Scientist: How does a binder grip a mostly helical surface rich in arginine and lysine, whose side chains combine positive tips with long, greasy stems? That is the problem posed by this site on a ribbon-helix-helix domain-containing protein from Puniceispirillum.

The target sequence is: MIQKRQKRNVRLAHLRTTIVLEPYIWECISDIMQRESIDLDWFCQEIDKRRQFSSLASSMRIVTLFYFRLLAHSYENSMKKQKAGTPILSAPTTARNPVDHLKSDNLRSAFNRFARNEKRV

The starting binder, a nanobody, is: EVQLLESGGGLVQPGGSLRLSCAASGRTLSTFSMAWFRQAPGKERELVSEIVNENYTMYADSVKGRFTISRDNSKNTLYLQMNSLKPEDTAVYYCNAFGSDFSKTYDYWGQGTLVTVSS

Here is the predicted structure of the unmutated complex.
Amino acid sequence: MIQKRQKRNVRLAHLRTTIVLEPYIWECISDIMQRESIDLDWFCQEIDKRRQFSSLASSMRIVTLFYFRLLAHSYENSMKKQKAGTPILSAPTTARNPVDHLKSDNLRSAFNRFARNEKRV
Amino acid sequence: EVQLLESGGGLVQPGGSLRLSCAASGRTLSTFSMAWFRQAPGKERELVSEIVNENYTMYADSVKGRFTISRDNSKNTLYLQMNSLKPEDTAVYYCNAFGSDFSKTYDYWGQGTLVTVSS
Repeated sequence: MIQKRQKRNVRLAHLRTTIVLEPYIWECISDIMQRESIDLDWFCQEIDKRRQFSSLASSMRIVTLFYFRLLAHSYENSMKKQKAGTPILSAPTTARNPVDHLKSDNLRSAFNRFARNEKRV
Repeated sequence: EVQLLESGGGLVQPGGSLRLSCAASGRTLSTFSMAWFRQAPGKERELVSEIVNENYTMYADSVKGRFTISRDNSKNTLYLQMNSLKPEDTAVYYCNAFGSDFSKTYDYWGQGTLVTVSS
């Protein structure tokens, strides 16, 4: 069963806009926001700053996918270190507030990978 | 000013090996994604390999299993070990560092180092 898309209003730097995404994508974004201690407006603004060709909705799906893929790799490496007897670090760092320079490695890396893919030239 | 300086290119026979280095100066790049690109004569520049972060590295299908990318953050240096070289690997190889924060995108490029694979 395909779930109906849901709207959310967001505030970008100089305008307000409506984003339409699938309920599961909104759930994933809520998960990112909780993990990273960020809000939706900030998340959308950071993505909007980095996009060039993709729509904002598409960009949000892509960044969300990159984030969880990077998170999975982070846990895989932690498990490898545990098996080798190496002490592990705690779960990946989360950003505490919007002005931090993306201290979370996974969120920063997801934004960077998205931005690089947007620079075709 | 940030500078990326590639070295280690040269002429090598098919099946040979080369190790490219990219020394960065002017800024610490430890939080940047770093990559090697290449451009063969008459072709568009293409991604060869990228270190996205400490947990994730990718390779173009054409070099997978033959090339190894690595970085040494204490030396602010990126490496590309190229083994089992083929004539189609002939290109100018470019070092790239990419990062962004909430206000700016930073996209640094080196001048390139030539790799020629020929009998």

Colleague: Every structure and binding effect here is computed, not measured. Numbering runs sequentially along each chain, without an antibody scheme. Mutations are always in the binder, and each variant is compared with the parent, the best design so far.

Scientist: Does N53S+Y56S strengthen the binder's hold?

Colleague: No, predicted binding gets far weaker. In CDR2, N53 hydrogen-bonds to target D105 and S109, while Y56 hydrogen-bonds to target R69 and rests against L70, H73 and R113. Serines may be too short to replace them, but the variant has no reliable placement.

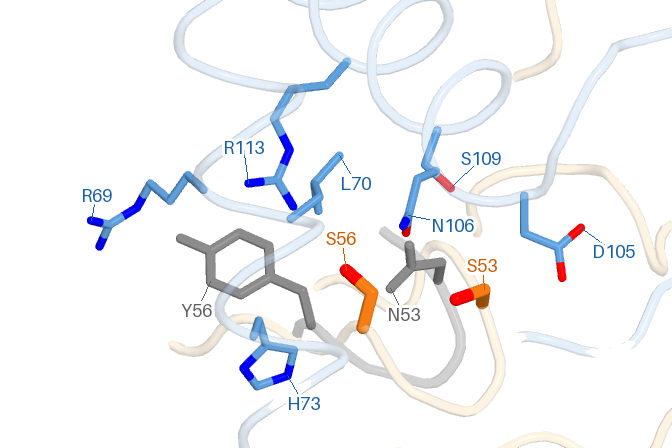
N53S+Y56S near target D105, S109 and R69, with old side chains gray, new ones orange and target residues blue. Throughout, dashed lines are the polar contacts of just the one model drawn; the text goes by what most predictions agree on, which may be fewer bonds.

Scientist: Say whether F98Q+D101Y raises binding.

Colleague: It doesn't; predicted binding falls sharply, leaving the complex uncertain. In CDR3, F98 lies against target N112, A115, R116 and K119, while D101 only grazes target R50. Losing the ring may hurt, though either mutation could be responsible.

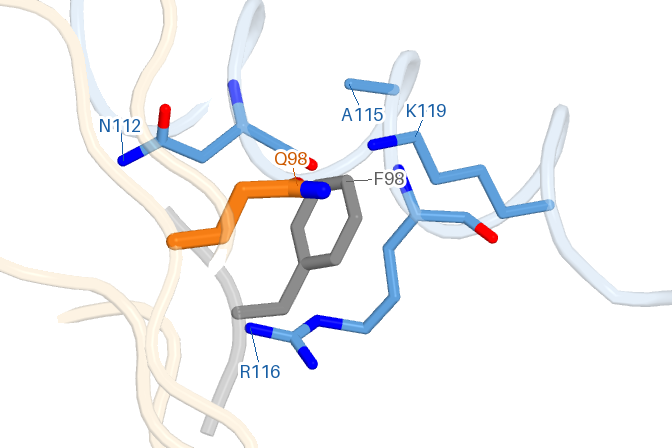
F98Q with target N112, A115, R116 and K119.

Scientist: Consider Y56F+S100D. Does it raise, lower or preserve binding?

Colleague: It raises predicted binding and becomes the parent. F56 packs against target R69, L70 and H73 without the old hydrogen bond. In CDR3, D100 turns serine's hydrogen bond with target R50 into a salt bridge and keeps the backbone bond to N112. Binder F102 also settles against target W42, K103 and L107. This variant alone can't divide the credit.

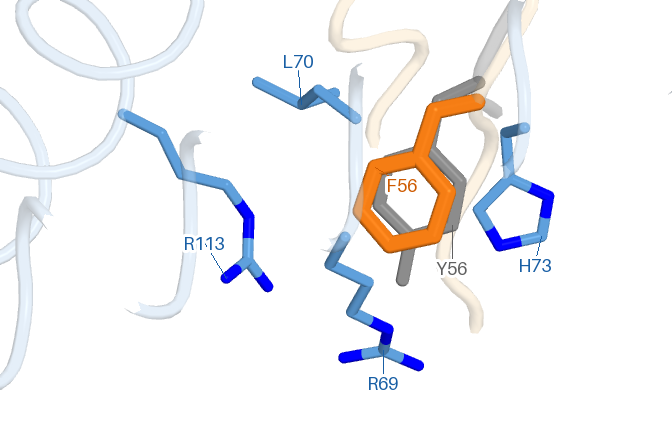
Y56F with target R69, L70, H73 and R113.

Scientist: Does S33Y tighten the grip?

Colleague: No, the modelled grip is far weaker. S33, in CDR1, hydrogen-bonds to target R116 through both side chain and backbone. Tyrosine yields no dependable arrangement, perhaps because its ring crowds that arginine.

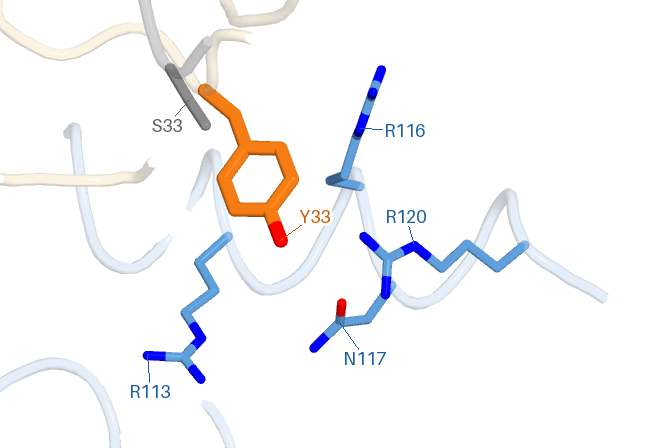
S33Y with target R113, R116, N117 and R120.

Scientist: Tell me whether G99L raises binding.

Colleague: It does in the prediction, and it carries forward. In CDR3, glycine only brushes target N112, and leucine only brushes R108 and N112. Elsewhere, binder E50 and F102 gain packing against target R116 and E46 respectively, while binder N55 loses a backbone bond to target N77. The effect may be indirect, through a stiffer loop.

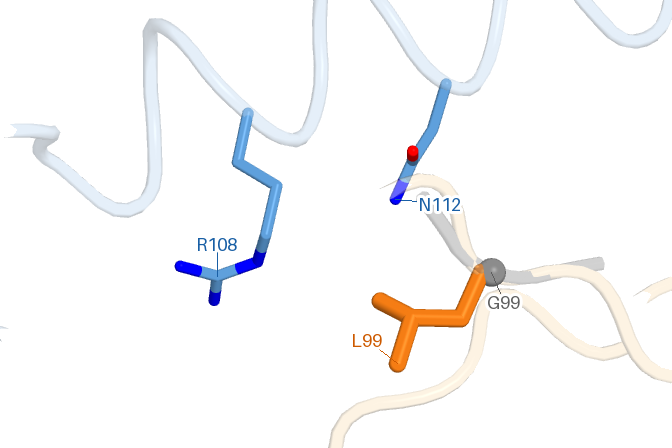
G99L with target R108 and N112.

Scientist: Consider F56S+D100Y. Which way does binding go?

Colleague: Steeply down in the prediction, with no trustworthy pose. The pair removes the ring against target R69, L70 and H73 and the charge paired with target R50. Either loss could matter.

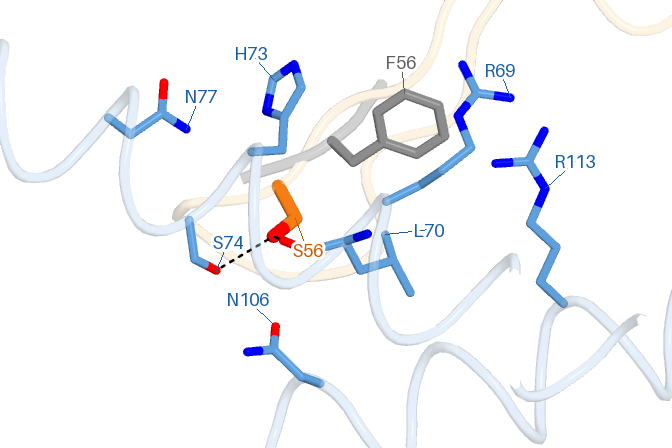
F56S with target R69, L70 and H73.

Scientist: Does S33A+A35E strengthen the hold?

Colleague: No, predicted binding weakens. In CDR1, A35 hardly reaches target R116, whereas E35 forms salt bridges with R116 and R120. However, A33 loses serine's bonds to that same R116, and binder E50 loses its bridge to it. The new charge pairs apparently don't repay those losses.

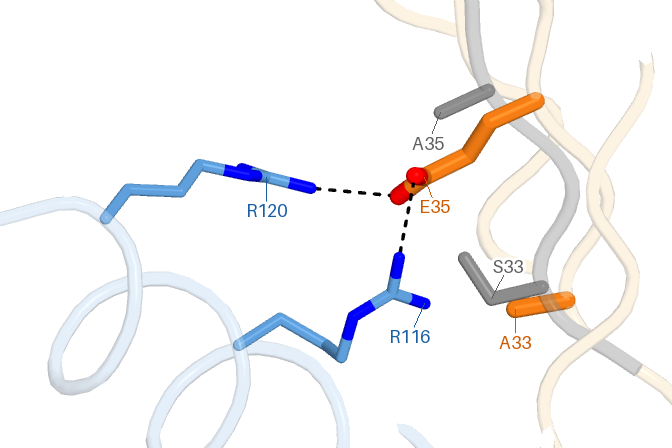
S33A+A35E with target R116 and R120.

Scientist: Say whether N55L+F98L raises binding.

Colleague: It doesn't; computed binding drops greatly. N55, in CDR2, fits against target H73, S74 and N77 and hydrogen-bonds to N77; leucine makes just a backbone bond to H73. L98 keeps target N112 and R116 but lets go of A115 and K119. Both leucines seem to fit less fully.

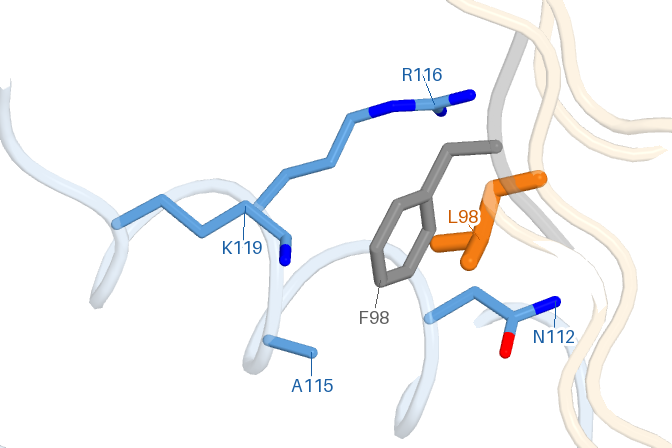
F98L with target N112, A115, R116 and K119.

Scientist: Consider L99Y. Is binding raised, lowered or preserved?

Colleague: Raised, by prediction, making this the parent. Tyrosine lies against target R108, which leucine only skimmed, and a flat ring plausibly suits arginine's flat, charged end. Binder E50 also gains a salt bridge to target R113, while binder F98 leaves target K119.

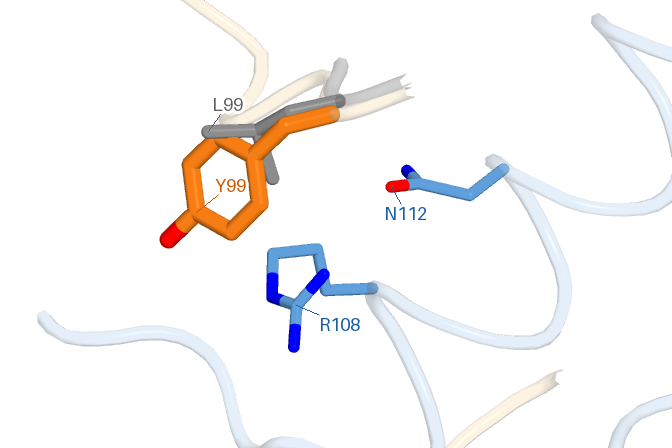
L99Y with target R108 and N112.

Scientist: Does N55V+F102L improve the hold?

Colleague: No, predicted binding is far weaker, and the placement is unreliable. Valine can't make N55's side-chain bond to target N77. Leucine replaces a CDR3 ring nestled among target W42, E46, K103, L107, R108 and F111. Their separate costs are unknown.

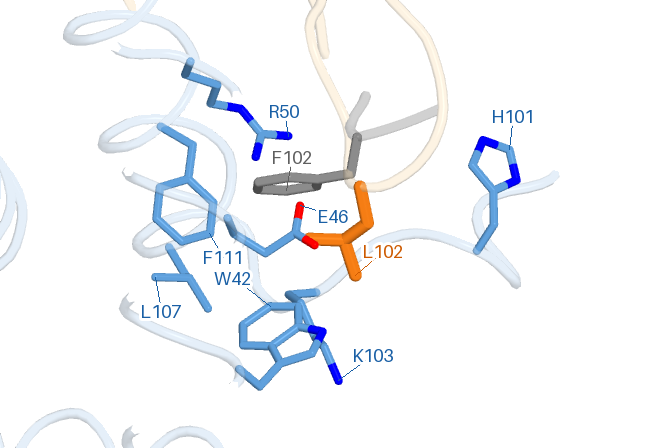
F102L with target W42, E46, K103, L107 and F111.

Scientist: Say whether F98Y+F102I raises binding.

Colleague: It doesn't; modelled binding falls a long way. F98Y adds a hydroxyl to the ring beside target A115 and R116, while F102I puts a branched chain in place of the ring beside target W42 and F111. With no credible complex, the cause stays open.

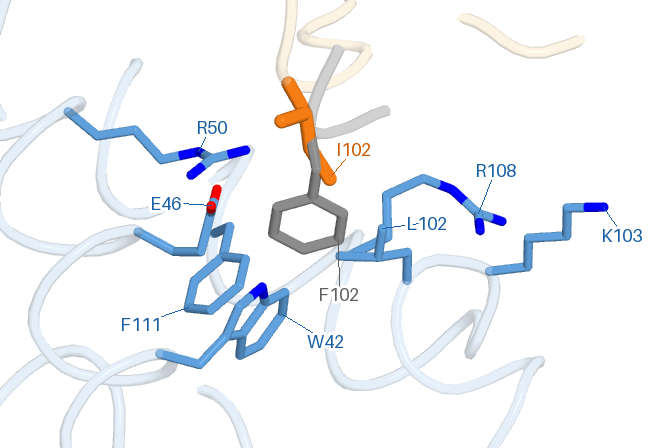
F102I with target W42, K103, R108 and F111.

Scientist: Consider F102Y alone. What happens to binding?

Colleague: Predicted binding is lowered. Tyrosine keeps target W42, K103, R108 and F111 and hydrogen-bonds to the R108 backbone, but loses E46 and L107. Binder F37, in the framework, also leaves target R116. The hydroxyl may shift the ring into a poorer fit.

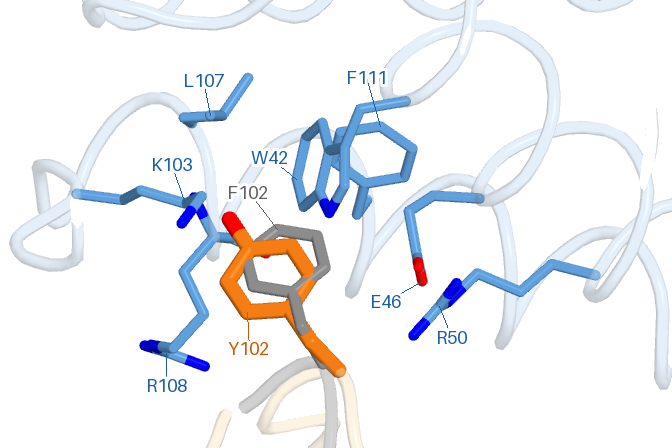
F102Y with target W42, E46, L107 and R108.

Scientist: Does S33N+F102G strengthen binding?

Colleague: No, predicted binding stays roughly where it was, so the parent stands. N33 keeps serine's bonds to target R116. G102 gives up the ring's packing and merely grazes target K49 and R50, while binder T31, V52 and Y99 gain contacts with target R108, S109 and N112 respectively. These may compensate, but the contacts don't fully explain the result.

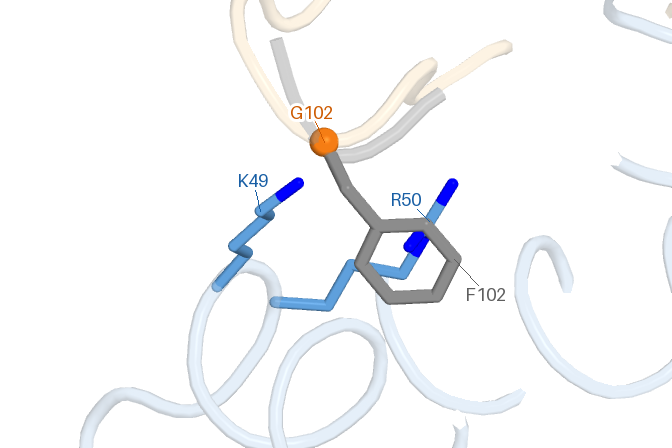
F102G with target K49 and R50, the old binder laid onto the new pose.

Scientist: Tell me whether D100E raises binding.

Colleague: It doesn't; it lowers predicted binding greatly. Glutamate keeps the salt bridge to target R50 and the backbone bond to N112, and adds packing against R50, while binder N53 loses its bond to target D105. The longer chain may strain the fit, though so large a drop isn't evident from the contacts.

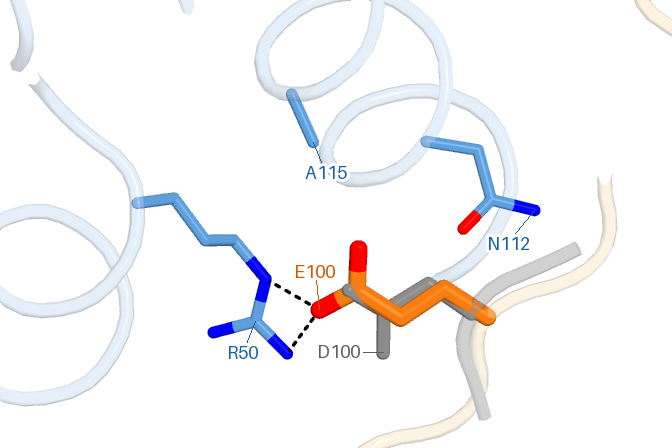
D100E with target R50, N112 and A115.

Scientist: Consider F56Y. Does it raise, lower or preserve binding?

Colleague: It preserves predicted binding, and the parent keeps F56. The ring still meets target R69, L70 and H73, and the restored hydrogen bond to R69 adds little. That suggests S100D drove the earlier paired gain, although the background has since changed.

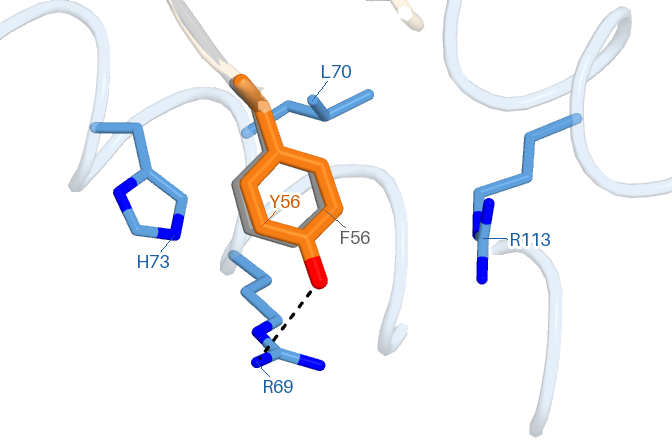
F56Y with target R69, L70 and H73.

Scientist: Does S33D strengthen the hold?

Colleague: No, computed binding gets far weaker. Aspartate keeps only the backbone bond to target R116, with its side chain bridging to R108 and hydrogen-bonding to S109 and N112. Binder V52 loses target L70, and binder N53 loses its bond to target D105. Despite new CDR2 bonds, the charge seems to pull the interface out of register.

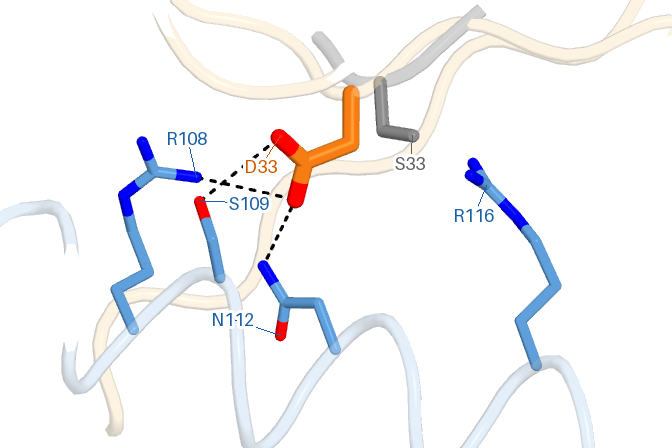
S33D with target R108, S109, N112 and R116.

Scientist: Say whether Y99F raises binding.

Colleague: It doesn't; predicted binding is flat, so Y99 stays. Either ring rests against target R108, suggesting that the hydroxyl is dispensable.

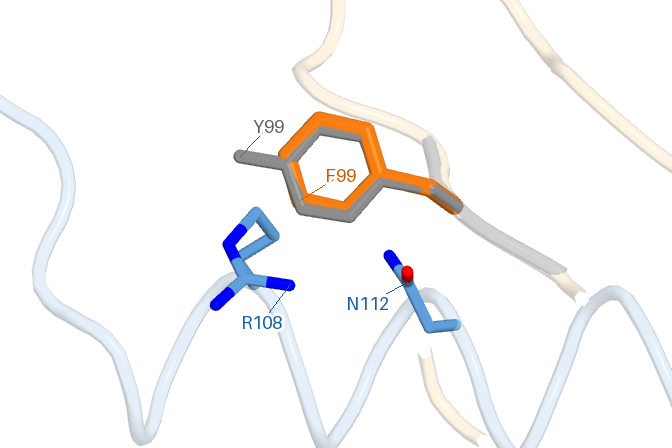
Y99F with target R108 and N112.

Scientist: Which design comes out best?

Colleague: The one carrying Y56F+G99Y+S100D, which is predicted to bind far better than the start and has a confidently modelled interface.

Its sequence is: EVQLLESGGGLVQPGGSLRLSCAASGRTLSTFSMAWFRQAPGKERELVSEIVNENFTMYADSVKGRFTISRDNSKNTLYLQMNSLKPEDTAVYYCNAFYDDFSKTYDYWGQGTLVTVSS

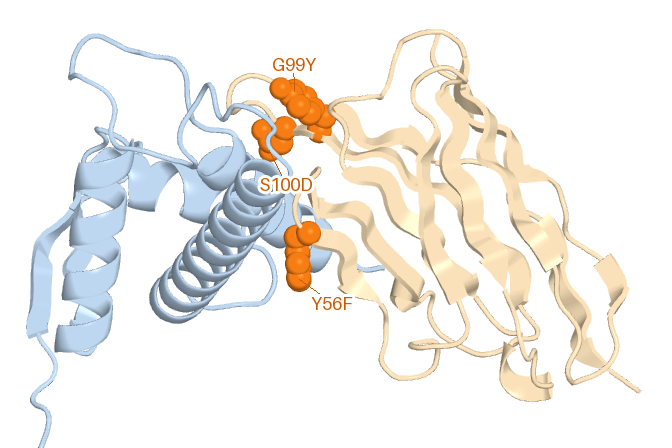
The whole final complex, target pale blue and binder pale orange, with side chains that differ from the start as orange spheres.

Scientist: So what does this target want from a binder?

Colleague: The predictions favor rings and precisely placed polar groups. Phenylalanine or tyrosine suits binder position 56, against target R69, L70 and H73, and position 99, against target R108. Position 100 favors aspartate facing target R50. Position 33 favors a small, neutral hydrogen-bonding residue at target R116: serine, or possibly asparagine. Binder E50 pairs with target R113 and R116.

Binder N53, N55 and F98 look worth keeping, although they change only in paired variants. At binder position 102, phenylalanine beats tyrosine beside target W42 and F111, yet glycine is tolerated alongside S33N.

The predictions disfavor tyrosine or aspartate at binder position 33, glutamate at 100, and added acids that displace existing bonds. Even on this positive surface, an extra salt bridge can accompany weaker predicted binding.